# Substitutions in a nanobody against SixA

The target was the phosphohistidine phosphatase SixA from Methylococcaceae.

Target sequence: MAKTLMLLRHGKSDWEVDADDFNRPLKKRGKKAAVRIGQWMRKQKLKPGLIVTSPAVRAQTTAERASEALGFAGAEIIRDQRLYEAELADFKAVLSDCPADIGRILLVGHNPGLETLLHYLVAGIEMPDDGKLLATATLAVLTMPSDWTELNEHCAKLVSITRASSLS

Starting nanobody, numbered sequentially along the chain: QVQLQESGGGLVQAGGSLRLSCAVSGITISNYYMYWYRQAPGKQRELVAIIRRRGGTSYADSAKGRFTISRDNTKNTVYLQMDNLKPEDTAVYYCNALNDSGGYWGQGTQVTVSS

All structures and binding outcomes here were computed, and none was checked by experiment.

## Round 1: I50R + R54K

I50R + R54K came out far behind the starting design in the prediction. Both positions lay in the binder's CDR2, where I50 had grazed target T116 and R54 had formed a salt bridge with target E87. The variant could not be placed reliably on SixA. Lysine keeps a positive charge but has a shorter reach, while arginine at 50 adds both bulk and charge, so either could have been responsible.

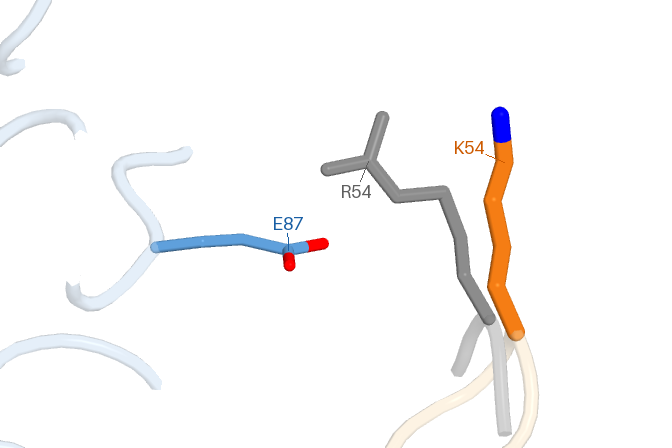
R54K near target E87, with the variant overlaid on the earlier pose, the old side chain gray, the new one orange and target residues blue. Dashes in these pictures mark polar contacts in a single prediction; the text follows the consensus of the predictions, so the two can differ.

## Round 2: I50P + R53Q

With I50P + R53Q, the prediction put the design far behind, and the start remained the running best. The original CDR2 residues had made only light contact, I50 with target T116 and R53 with target E85 and P112. Those contacts hardly explained why the variant had no dependable pose. Proline may have distorted the binder's backbone, but it was not tested alone.

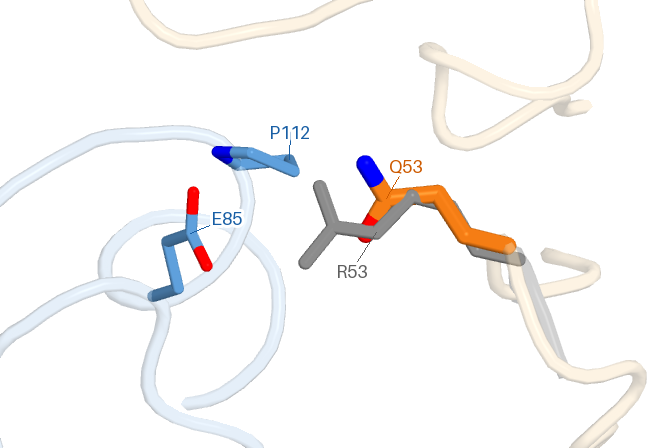
R53Q with target E85 and P112.

## Round 3: Y33I

Y33I also finished far behind in the prediction and was dropped. In the binder's CDR1, Y33 had rested against P112 and T116 on a target helix. With isoleucine, the model settled on no convincing complex. A broad aromatic ring probably covered this surface in a way that a short, branched side chain could not.

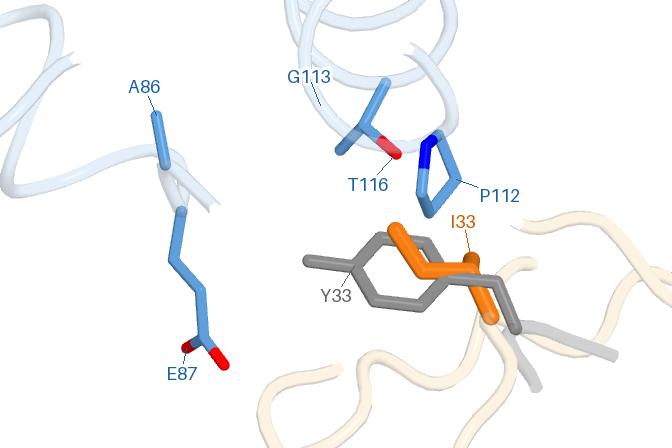
Y33I among target A86, E87, P112, G113 and T116.

## Round 4: R54N + L98Y

The prediction left R54N + L98Y far behind the running best. Binder R54 had paired with target E87, and L98 in CDR3 had nestled against target N111, P112 and E115. The variant's position on the target was uncertain. Asparagine removed the charge needed for a salt bridge and tyrosine may have crowded the leucine's site, but their effects could not be separated.

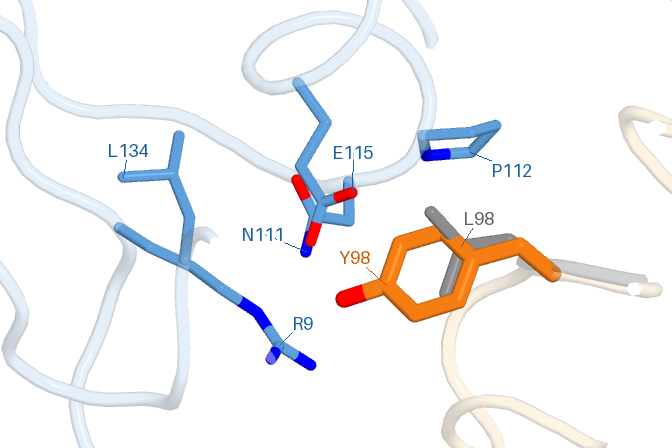
L98Y, overlaid on the earlier pose, with target R9, N111, P112, E115 and L134.

## Round 5: N99S

N99S came out ahead in the prediction and became the running best. This CDR3 residue brushed target N111 and P112 both before and after the substitution, so the contacts did not account for the gain. The smaller serine may have let the loop settle more comfortably.

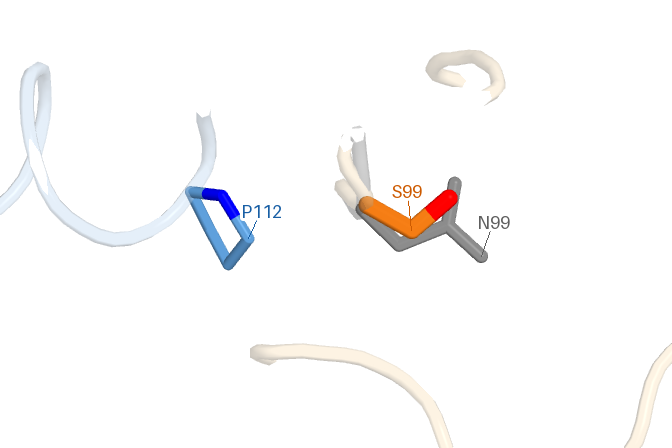
N99S beside target P112.

## Round 6: S99T

S99T fell far behind the new running best in the prediction, so serine stayed. The binder's S99 had only skimmed target N111 and P112, yet threonine left the design without a trustworthy pose. Size alone was an unlikely cause, since asparagine had been accommodated. Threonine branches right next to the backbone, which may have disturbed the shape of CDR3.

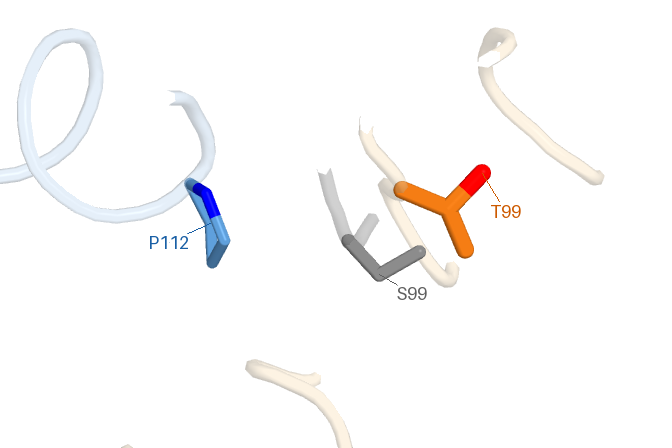
S99T beside target P112.

## Round 7: Y35T

Y35T landed far behind in the prediction and was not kept. The binder's Y35, in CDR1, had hydrogen-bonded to target T116, whereas the threonine variant yielded no reliable arrangement. Threonine retains a hydroxyl but gives up the ring and its reach. The loss could therefore have reflected the missing bond, the missing bulk or both.

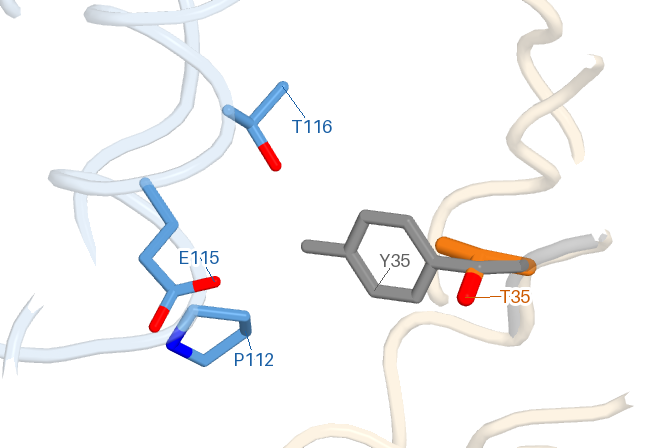
Y35T, overlaid on the earlier pose, with target P112, E115 and T116.

## Round 8: D100Q

In the prediction, D100Q came out far behind the running best. The binder's D100, in CDR3, had formed salt bridges with target R9 and R58 and hydrogen bonds with target H10 and H110. It had also packed against both histidines and target N111, and made backbone-mediated hydrogen bonds with R9 and N111.

Glutamine kept the bond from its backbone to R9, hydrogen-bonded to R58 and still lay against H110. The salt bridges, the bonds to the histidines and the contacts with N111 were gone. A longer, neutral amide was apparently a poor replacement for a compact negative charge in this arginine-lined pocket.

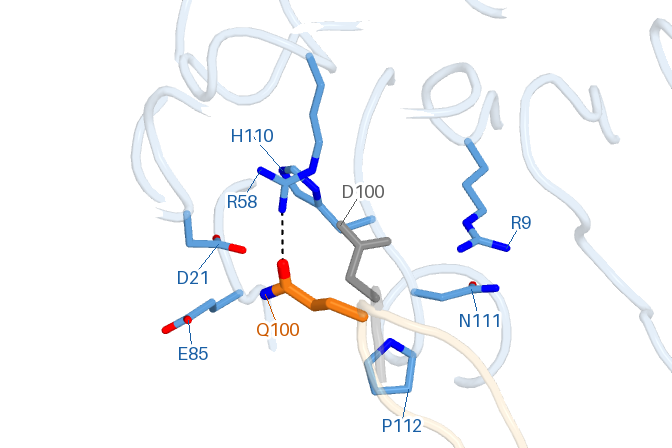
D100Q among target R9, D21, R58, E85, H110, N111 and P112.

## Round 9: L98I

L98I ended far behind in the prediction and was discarded. The binder's leucine had fitted against target N111, P112 and E115, but its isomer gave no well-defined complex. The two have the same size and similar hydrophobicity, which pointed to shape: isoleucine branches closer to the backbone and may have suited neither the site nor the loop.

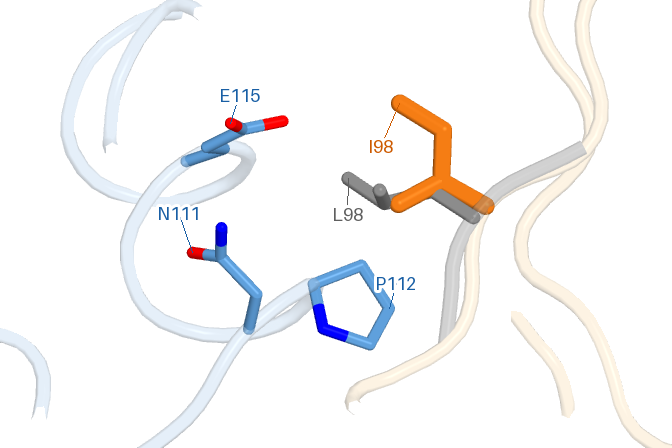
L98I with target N111, P112 and E115.

## Round 10: D100G

The prediction placed D100G far behind, and aspartate was retained. Glycine removed the binder side chain that had engaged target R9, H10, R58 and H110, and the variant could not be positioned with any certainty. Glycine can still make backbone hydrogen bonds, but together with the glutamine result, this suggested that the carboxylate anchored the loop.

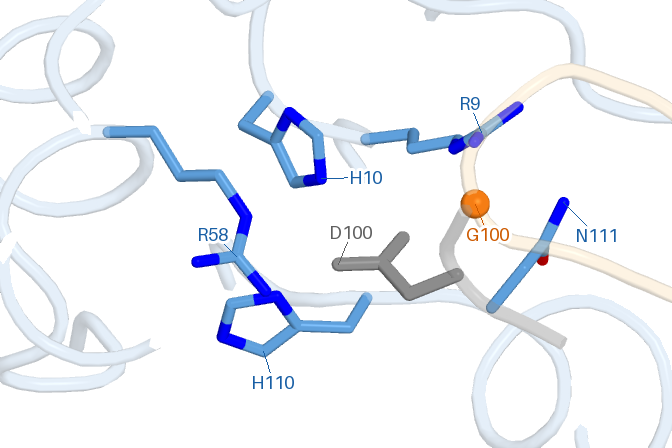
D100G, overlaid on the earlier pose, with target R9, H10, R58, H110 and N111.

## Round 11: L98W

L98W came out far behind the running best in the prediction. Where the binder's leucine had packed against target N111, P112 and E115, tryptophan produced no credible pose. Its large, rigid ring system was probably too much for a site that had accommodated leucine.

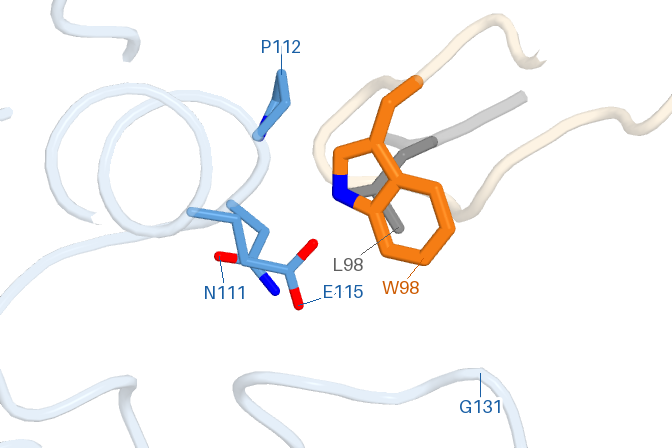
L98W with target N111, P112, E115 and G131.

## Round 12: L98Q

For L98Q, the prediction again showed a design far behind, leaving the N99S variant as the running best. The model lost confidence in the complex once binder L98 was replaced. Although target N111 and E115 are polar, they and P112 also offer carbon surfaces for packing. Burying an amide against them may have cost more than it returned.

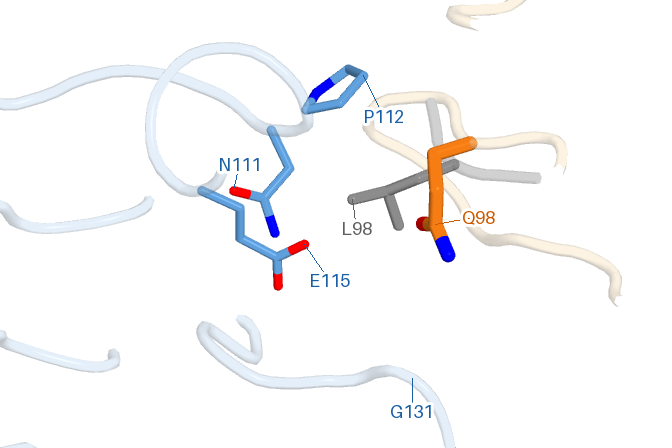
L98Q with target N111, P112, E115 and G131.

## Round 13: G103N

G103N moved ahead in the prediction and joined N99S in the running best. The glycine in the binder's CDR3 had made no persistent contact with SixA. Asparagine formed a hydrogen bond to the backbone of G131, in a target loop. The gain plausibly came from this added link to a loop that the binder's framework W105 already held.

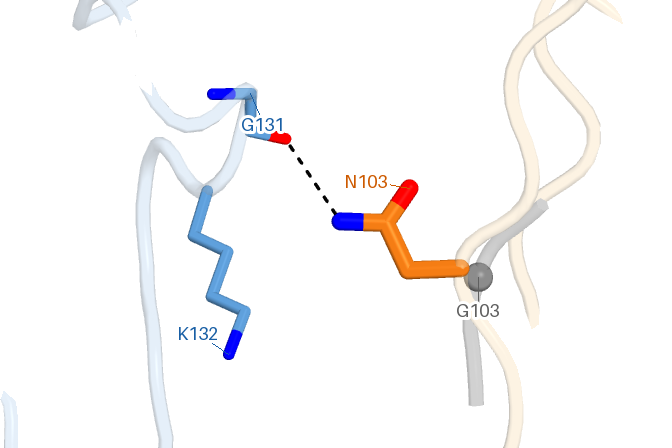
G103N near target G131 and K132.

## Round 14: L98M

L98M came out behind in the prediction, though not far behind, and leucine was kept. Methionine packed against target N111, P112 and E115, just as leucine had. Elsewhere, binder framework residue R45 lost a hydrogen bond that the running best made to the backbone of target P128. The flexible, nonpolar chain seemed to fit the site, but may have shifted how the nanobody sat.

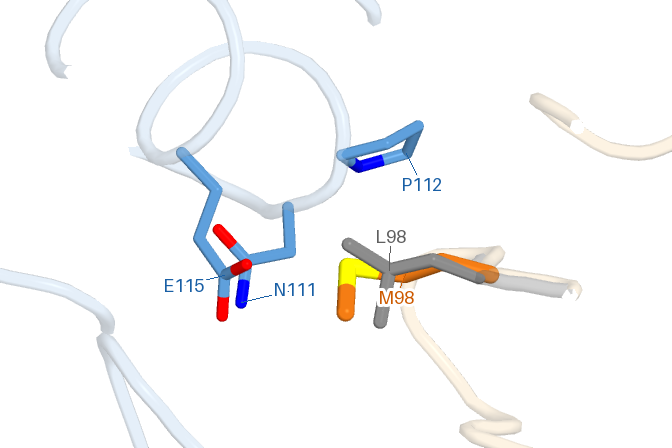
L98M with target N111, P112 and E115.

## Round 15: Y35F + R53K

Y35F + R53K came out ahead in the prediction, and both substitutions were carried forward. Binder position 35 exchanged its hydrogen bond to target T116 for light contact with T116 and H119. At binder position 53, arginine had grazed target E85, while lysine had no lasting contact.

These changes did not explain the gain, and neither substitution could be credited alone. The bond to T116 was dispensable in this combination, however, which suggested that Y35T had suffered mainly from losing the ring.

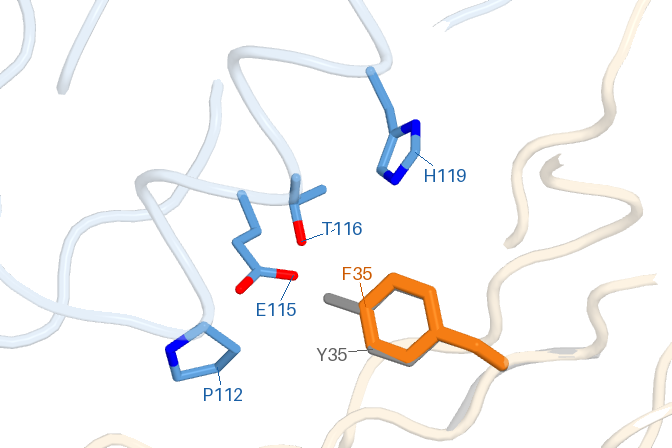
Y35F with target P112, E115, T116 and H119.

## The resulting design

The overall best carried Y35F + R53K + N99S + G103N. It came out far ahead of the start in the prediction, with a confidently modelled interface.

Final sequence: QVQLQESGGGLVQAGGSLRLSCAVSGITISNYYMFWYRQAPGKQRELVAIIRKRGGTSYADSAKGRFTISRDNTKNTVYLQMDNLKPEDTAVYYCNALSDSGNYWGQGTQVTVSS

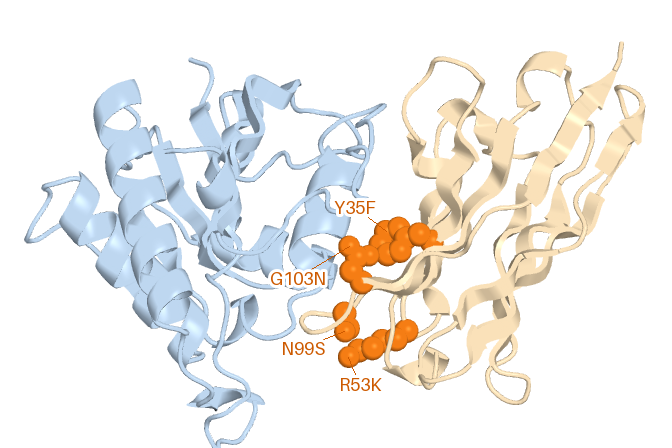
The whole final complex, with the target pale blue, the binder pale orange and side chains that differ from the start as orange spheres.

## What the predictions favored for SixA

The predictions favored a binder anchored through CDR3, with aspartate at 100 reaching target R9, H10, R58 and H110. Beside it, they preferred leucine at 98 against target N111, P112 and E115, a small unbranched serine at 99, and asparagine at 103 bonding to the target's G131 backbone. In CDR1 they favored aromatic rings at 33 and 35 near target T116, with no hydroxyl required at 35.

The binder's framework supplied much of the remaining modelled interface. Y37 and L47 met target H119, while Y37, Q44, R45 and W105 engaged the target loop from E126 to G131, and K64 paired with target E153. In CDR3, S101 rested on target W15. None of these positions was varied, so their preferences remained unknown.

The predictions disfavored removing the charge at binder position 100, replacing either CDR1 ring with a small side chain, and branching next to the backbone at 98 or 99. Bulky or polar residues at 98 also fared badly. Binder positions 50 and 54 were changed only in pairs that fell far behind, and the starting salt bridge from R54 to target E87 was not among the final contacts, so the evidence there supported caution rather than a firm rule.